# Swapping residues in a minibinder against a conjugal transfer protein

The target was a conjugal transfer protein from Anaeromassilibacillus sp. An172.

Target sequence: MVIKITPKQSKRINALIKKLCCNYVDGSCLLLDDGEEHACVQCISRYGIYCNYFKNAVLPADRELFAEIMQPSRQKRCQICKSYFVPRAKNQRYCPNCAAVQKRKKAAERQRRKRAVQSQAGFRVQP

Starting binder: SERMLRVMENIKKKLKMSKEEQKELYEEFSSYLEGEYSSEEFIEFSKALNKYMREFLEKREQQ

Structure prediction before any mutation:
Amino acid sequence: MVIKITPKQSKRINALIKKLCCNYVDGSCLLLDDGEEHACVQCISRYGIYCNYFKNAVLPADRELFAEIMQPSRQKRCQICKSYFVPRAKNQRYCPNCAAVQKRKKAAERQRRKRAVQSQAGFRVQP
Amino acid sequence: SERMLRVMENIKKKLKMSKEEQKELYEEFSSYLEGEYSSEEFIEFSKALNKYMREFLEKREQQ
Repeated sequence: MVIKITPKQSKRINALIKKLCCNYVDGSCLLLDDGEEHACVQCISRYGIYCNYFKNAVLPADRELFAEIMQPSRQKRCQICKSYFVPRAKNQRYCPNCAAVQKRKKAAERQRRKRAVQSQAGFRVQP
Repeated sequence: SERMLRVMENIKKKLKMSKEEQKELYEEFSSYLEGEYSSEEFIEFSKALNKYMREFLEKREQQ
């Protein structure tokens, strides 16, 4: 069965292979080595997933890409940036990046409110 | 095996491993590098090595 991919996914797949596939060397595949040089069949493919080793051993390392390709029903849309992500918790509403930003923002606001209450005269609204 | 050693060399170069990191890698996989192997054993070696690479990169990214 050939699982179809988009051009954007193909670029991300090729980057993942270069970074993480232990059998990928300069465009060639050591798994296919029979004494002759063989190209990485997945890297030269633009339309689908053709390498079972990549699909099973490498692709799962990128959870968002894996979900986009293999488990689209597990994706949620970030309420801030509208990017798709795979939630790690049932009620996660923000992608990891936006969630981290919100966490820092709320902590800073709590500190400002604490200081403003203590001084009562120190709070100023900035444009 | 020459093919396994070539994969190991690929990994240390790709991840730009320090000498200490390389030593840990070779110690972890020393049993695979001894003796003869089947095609199935090479696939199992590759799976184990890809898992090691993933964990190595995750650890480095947490720093």

All structures and binding effects described here were predicted by computer, not measured.

## Trial 1: S46Y

S46, in the binder's third helix, hydrogen-bonded to target N23 and lay against target Y53, to which its backbone also bonded. In the computational screen, S46Y was predicted to weaken binding greatly. The variant could not be placed reliably on the target. Serine probably suited a tight, polar spot with no room for a ring.

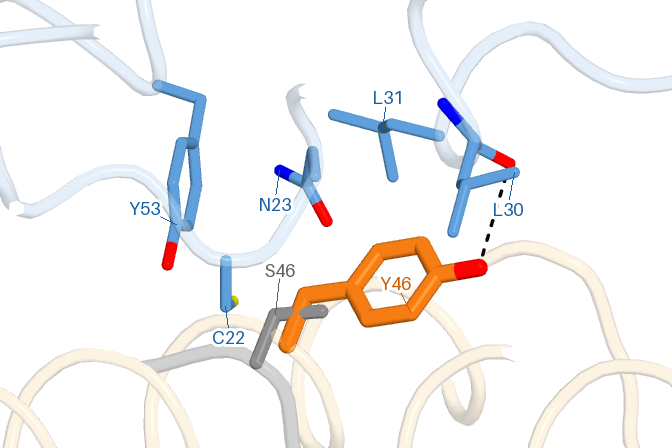
S46Y near target C22, N23, L30, L31 and Y53, with the old side chain gray, the new one orange and target residues blue. Each close-up shows one of several predicted models, with close polar atoms joined by dashes; the discussion ignores those that don't recur across predictions.

## Trial 2: M53Q

Binder M53, further along that helix, rested on target L20 and C22. As a result of M53Q, predicted affinity decreased, and no dependable complex emerged. Glutamine is about as long as methionine, so the likely trouble was a polar amide on a greasy patch.

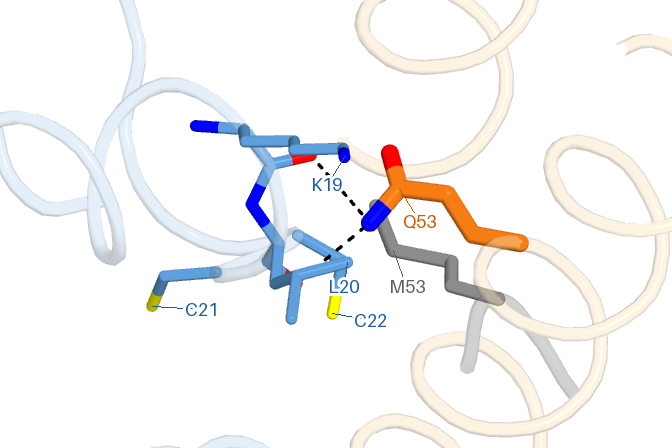
M53Q beside target K19, L20, C21 and C22.

## Trial 3: E2R

E2, at the start of the binder's first helix, had no lasting contact with the target. Scoring E2R suggested better binding, and the variant became the running best. R2 made no lasting contact either, but binder R6 gained a salt bridge to target D33. Replacing a negative charge with a positive one may have helped this end of the helix approach the acidic residue.

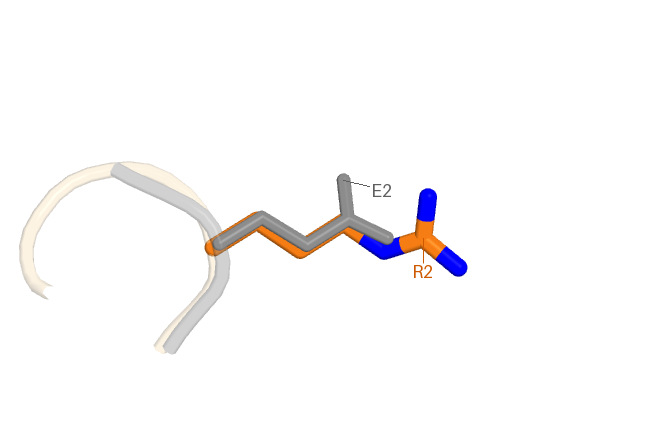
E2R, with no target residue close enough to draw.

## Trial 4: N50S

N50, in the binder's third helix, hydrogen-bonded to target Y53 and the backbone of target L20 and C22, while also touching C22. The N50S variant was expected to bind far less tightly than the running best. Its position on the target was uncertain. Serine was probably too short to bridge the partners that the amide had reached.

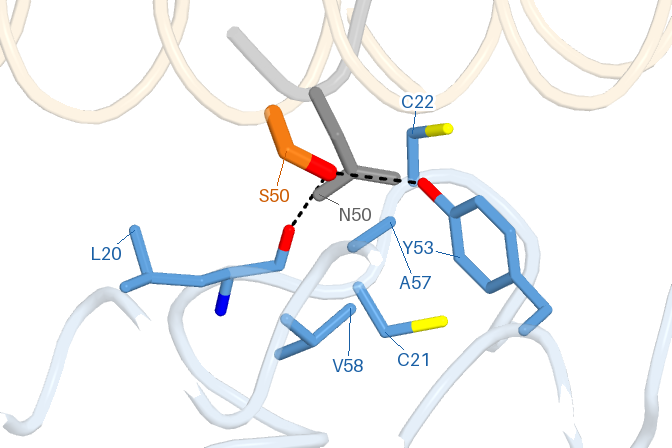
N50S among target L20, C22, Y53, A57 and V58.

## Trial 5: S46M

This swap put methionine in place of the binder serine that bonded to target N23 and Y53. In the screen, S46M was predicted to weaken binding sharply, and it yielded no trustworthy arrangement. Even a flexible side chain fared poorly, suggesting that serine's small size, its hydroxyl or both mattered.

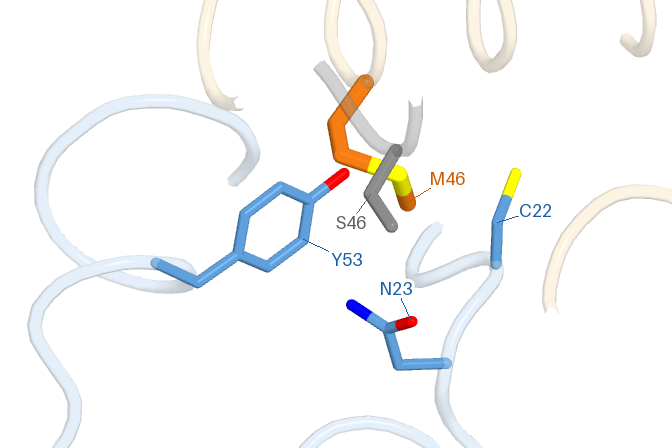
S46M beside target C22, N23 and Y53.

## Trial 6: F42R, L49I and N50I

In the binder's third helix, F42 touched target L30 and L31, L49 touched target C22, and N50 bonded to target L20, C22 and Y53. With all three swaps, computed affinity fell steeply, and the binder found no convincing placement. Arginine brought charge to a leucine patch, and isoleucine could not make N50's side-chain hydrogen bonds. Either might have hurt, but the effects could not be separated.

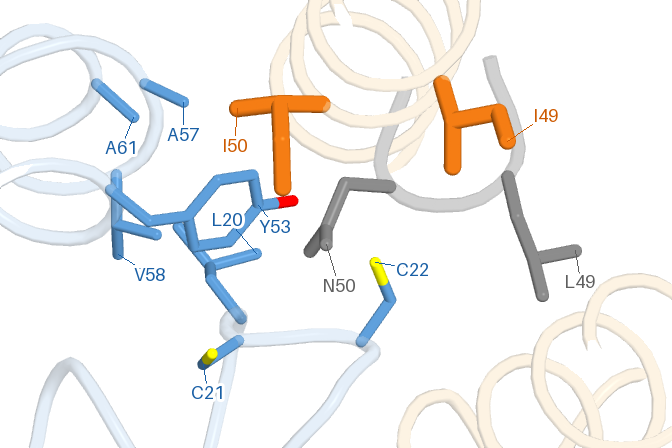
N50I and L49I near target L20, C22, Y53 and A57.

## Trial 7: I43W

I43, in the binder's third helix, only grazed target L31 and Y53. Scoring I43W suggested poorer binding, so it was dropped. The tryptophan did settle against both residues, and the contacts therefore did not explain the decline. Touching more of the target was no guarantee of a better prediction.

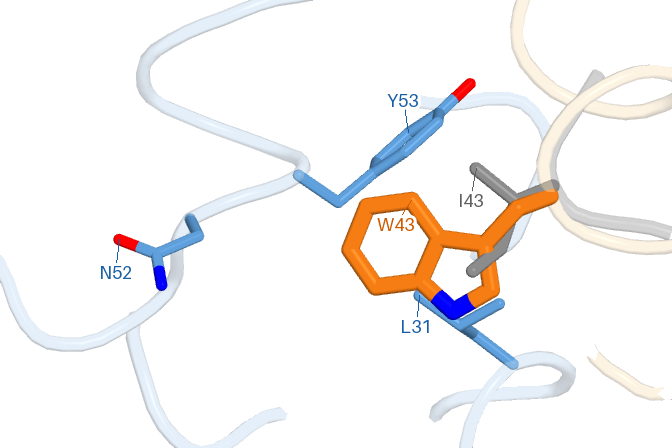
I43W beside target L31, N52 and Y53.

## Trial 8: L49A

Binder L49 leaned on target C22. The L49A variant was expected to bind more tightly than the running best, and it took over that role, carrying E2R along. Alanine still reached C22. The smaller side chain may have let the helix sit more comfortably against this target loop, and alanine also favors helical structure.

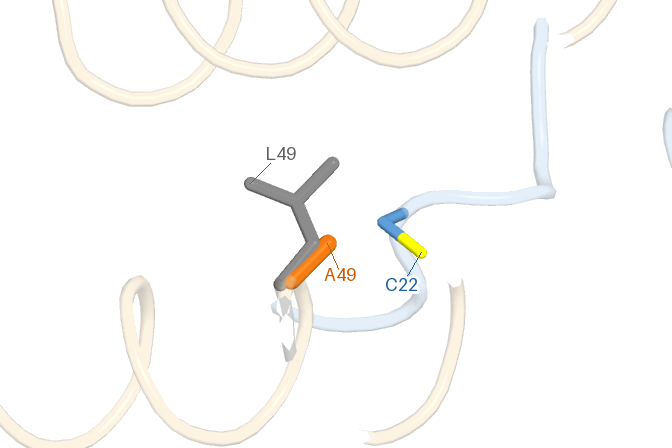
L49A beside target C22.

## Trial 9: R6K, S46D and R54I

Binder R6 touched target L30 and formed salt bridges with target D33 and E37. Binder S46 bonded to target N23 and Y53, and binder R54 lay against target A61. In the screen, the three swaps were predicted to weaken binding greatly.

K6 kept L30 and D33 but lost E37, while I54 kept A61 and added target L20. D46 held on to Y53 but lost the bond to N23, and binder F42 came away from target N23, L30 and L31. Disruption around position 46 would fit the earlier serine swaps, though this trial did not isolate it.

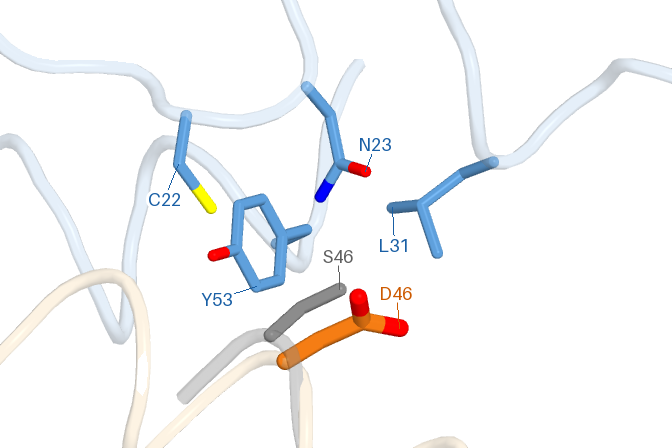
S46D among target C22, N23, L31 and Y53.

## Trial 10: F42L

The ring of binder F42 covered target N23, L30 and L31. As a result of F42L, modelled affinity decreased, and the swap was discarded. Leucine merely brushed L31. Binder R3 also lost its hydrogen bond to the target's L30 backbone, and binder R6 its salt bridge to target E37. The broad ring apparently filled this patch and steadied the first helix in a way leucine could not.

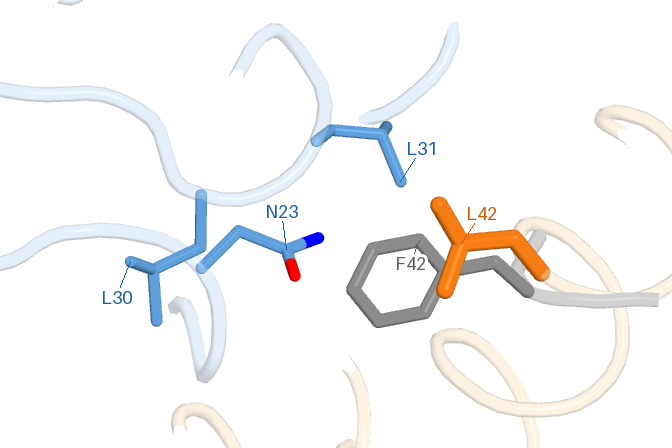
F42L beside target N23, L30 and L31.

## Trial 11: R6H, K14L and E61F

Binder R6 touched target L30 and paired with target D33 and E37. K14, also in the first helix, bonded to the backbone of target K18 and Y24, while binder E61 skimmed target K19. Scoring the combination suggested much poorer binding, with no reliable bound structure. Leucine lacks lysine's hydrogen-bonding tip and histidine is usually uncharged, so lost polar contacts were a plausible cause, although no single swap could be blamed.

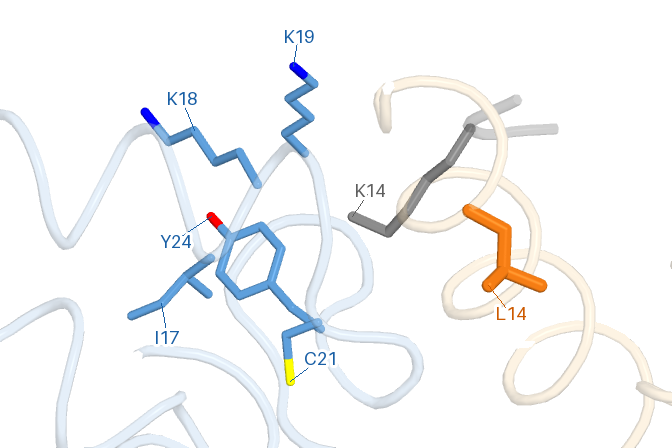
K14L, overlaid on the earlier design's pose, near target K18, K19, C21 and Y24.

## Trial 12: N10L, F42M and A49L

N10, in the binder's first helix, bonded to the backbone of target C22 and Y24 and touched target V25. Binder F42 covered target N23, L30 and L31, and binder A49 met target C22. This variant was expected to bind far less tightly than the running best, and its placement was doubtful. It removed a hydrogen-bonding amide, gave up the ring and reversed a helpful swap, any of which could have contributed.

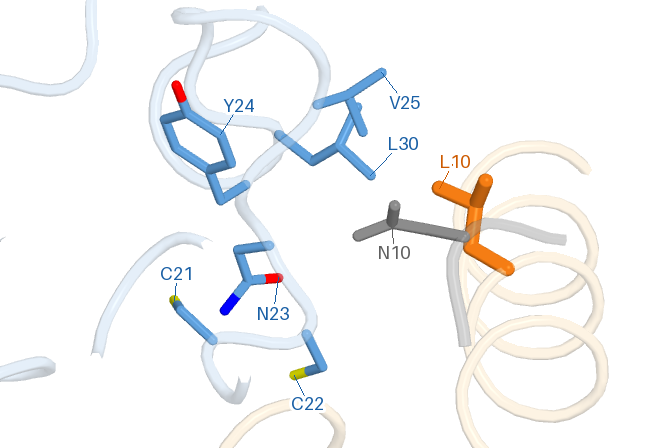
N10L among target C22, N23, Y24 and V25.

## Trial 13: K47Y

K47, in the binder's third helix, made only glancing contact with target Y53 and A57. In the screen, K47Y was predicted to leave binding about unchanged, and it was not adopted here. Tyrosine lay against target Y53, N56 and A57 and hydrogen-bonded to N56, but binder R6 lost its salt bridge to target E37. The gain and loss may have cancelled.

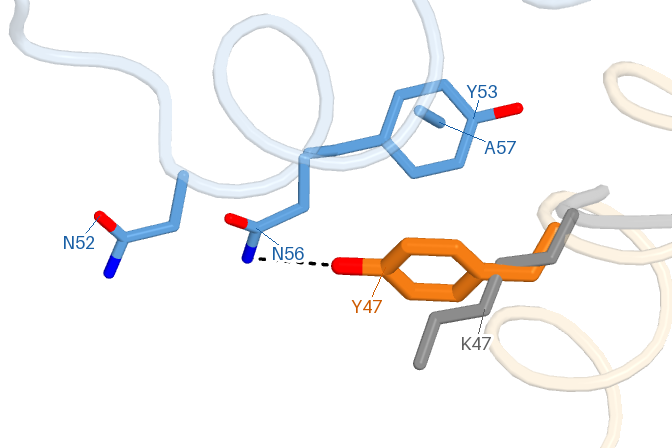
K47Y beside target N52, Y53, N56 and A57.

## Trial 14: R3K, K47Y and N50Q

Binder R3 bonded to the backbone of target L30 and L31 and touched target D33. Binder K47 grazed target Y53 and A57, and binder N50 bonded to target L20, C22 and Y53. As a result of these swaps, predicted affinity increased, and all three joined the running best.

K3 bonded to the backbone of L30 and D33, and Y47 rested on Y53 and A57. Q50 preserved asparagine's hydrogen bonds while extending to target A57 and V58. Elsewhere, binder R6, V7 and F42 lost contact with target E37, L30 and N23, respectively. Since K47Y alone had been neutral, the longer amide was an appealing explanation, but R3K or the combination could have been responsible.

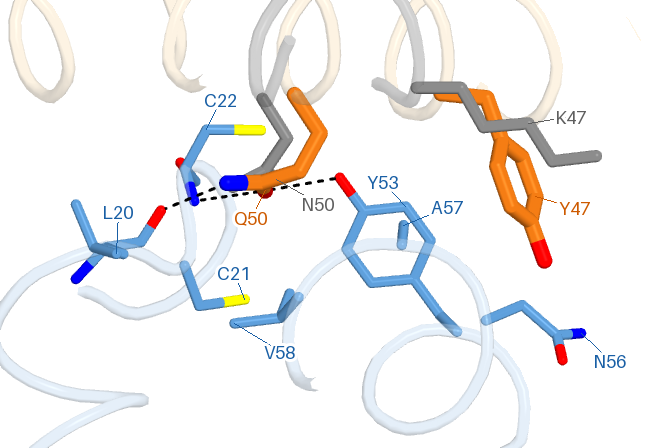
N50Q and K47Y near target L20, C22, Y53, A57 and V58.

## Trial 15: E9D, E20A and I43L

Binder E9 and E20, in the first and second helices, had no persistent target contacts, and binder I43 just reached target L31. Scoring these swaps suggested essentially unchanged binding, so the running best stood. L43 met L31 more fully, while D9 and A20 stayed clear. These positions seemed peripheral enough to tolerate modest changes.

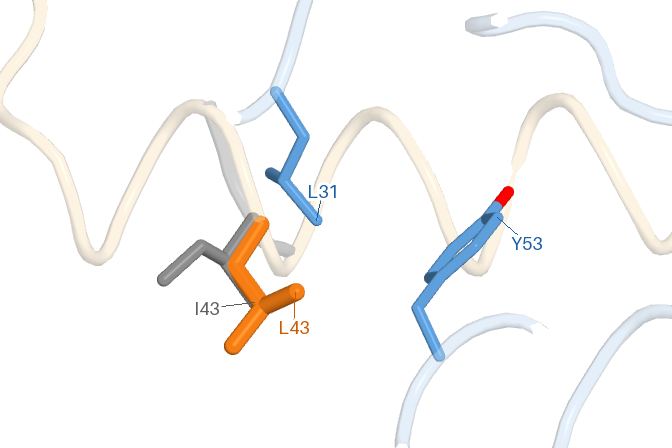
I43L beside target L31 and Y53.

## Trial 16: A49L

Binder A49 now only lightly touched target C22. The A49L variant was expected to bind less tightly than the running best, so alanine stayed. Leucine pressed against C22 and binder V7 regained target L30, but binder K3 no longer lay against target D33, nor binder F42 against L30. Together with trial 8, this suggested that bulk here shifted the fit unfavorably.

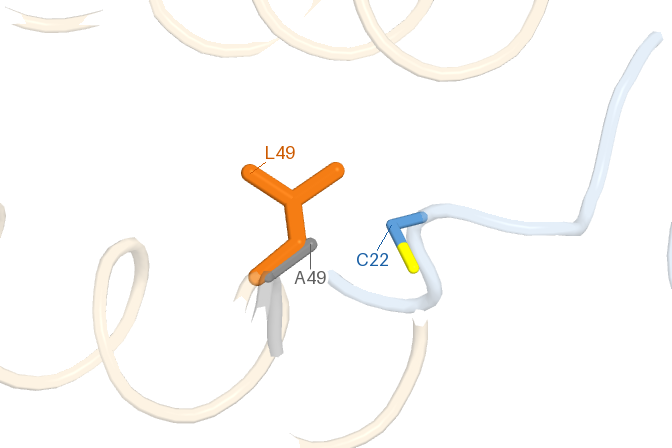
A49L next to target C22.

## Trial 17: E9D, F29M and F56L

Binder E9, F29 and F56, one in each helix, all lacked stable contact with the target. In the screen, these swaps were predicted to leave binding about the same, and they were not kept. The replacements also stayed off the target, probably explaining the indifference. Binder F42 regained target N23, while binder K3 stopped resting on target D33.

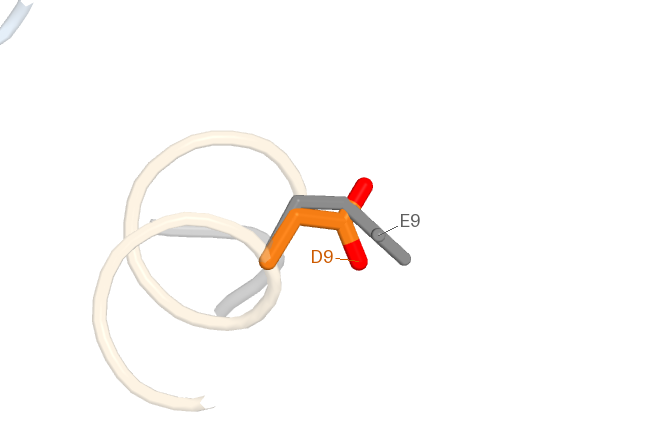
E9D, with no target residue near enough to show.

## Trial 18: E9D

Here binder E9, which did not engage the target, was shortened on its own. With E9D, computed affinity held roughly level, and the running best remained. Aspartate kept the negative charge and likewise made no regular contact, so the interface probably felt little difference.

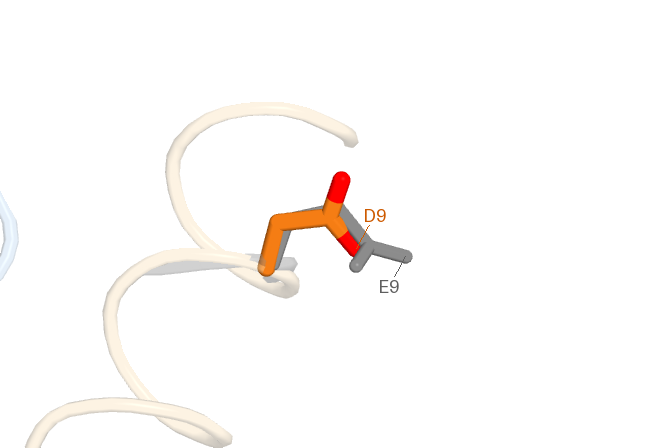
E9D, with no target residue within drawing range.

## What the predictions favor

The best design overall came from trial 14 and carried E2R, R3K, K47Y, L49A and N50Q. It was predicted to bind far better than the starting binder, with a confidently modelled interface.

Final binder: SRKMLRVMENIKKKLKMSKEEQKELYEEFSSYLEGEYSSEEFIEFSYAAQKYMREFLEKREQQ

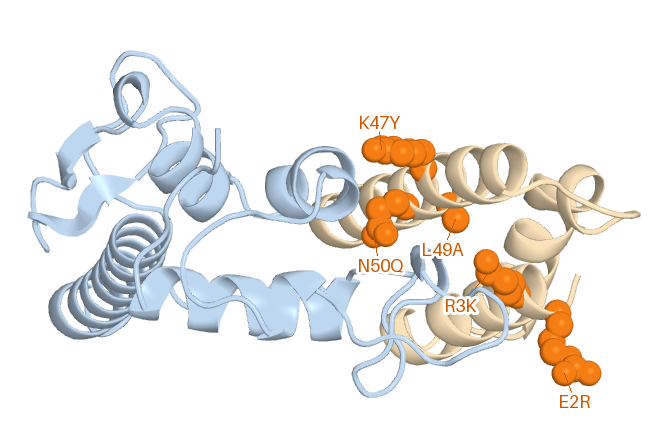
The final complex, with the target pale blue, the binder pale orange and side chains that differ from the start as orange spheres.

The predictions favor a binder whose first and third helices surround the target loop containing C22. On the third helix, they favor serine at 46 for target N23, and an amide at 50 for target Y53 and the L20 and C22 backbone, with glutamine in the best design. Around these they favor an aromatic ring at 42 over target L30 and L31, a small alanine at 49, and hydrophobic methionine at 53 against target L20 and C22. Tyrosine at 47 fits but showed no benefit alone.

On the first helix, positive charge at 2 is favored over negative. Basic residues at 3 and 6 face the target's L30 and D33 region, V7 and I11 touch target C22, and N10 and K14 bond to the target backbone. These roles are less certain, because none of those contacting positions was changed alone.

The predictions argue against enlarging binder positions 46 or 49, putting tryptophan at 43, trading the ring at 42 for leucine, removing the amide at 50 or making 53 polar.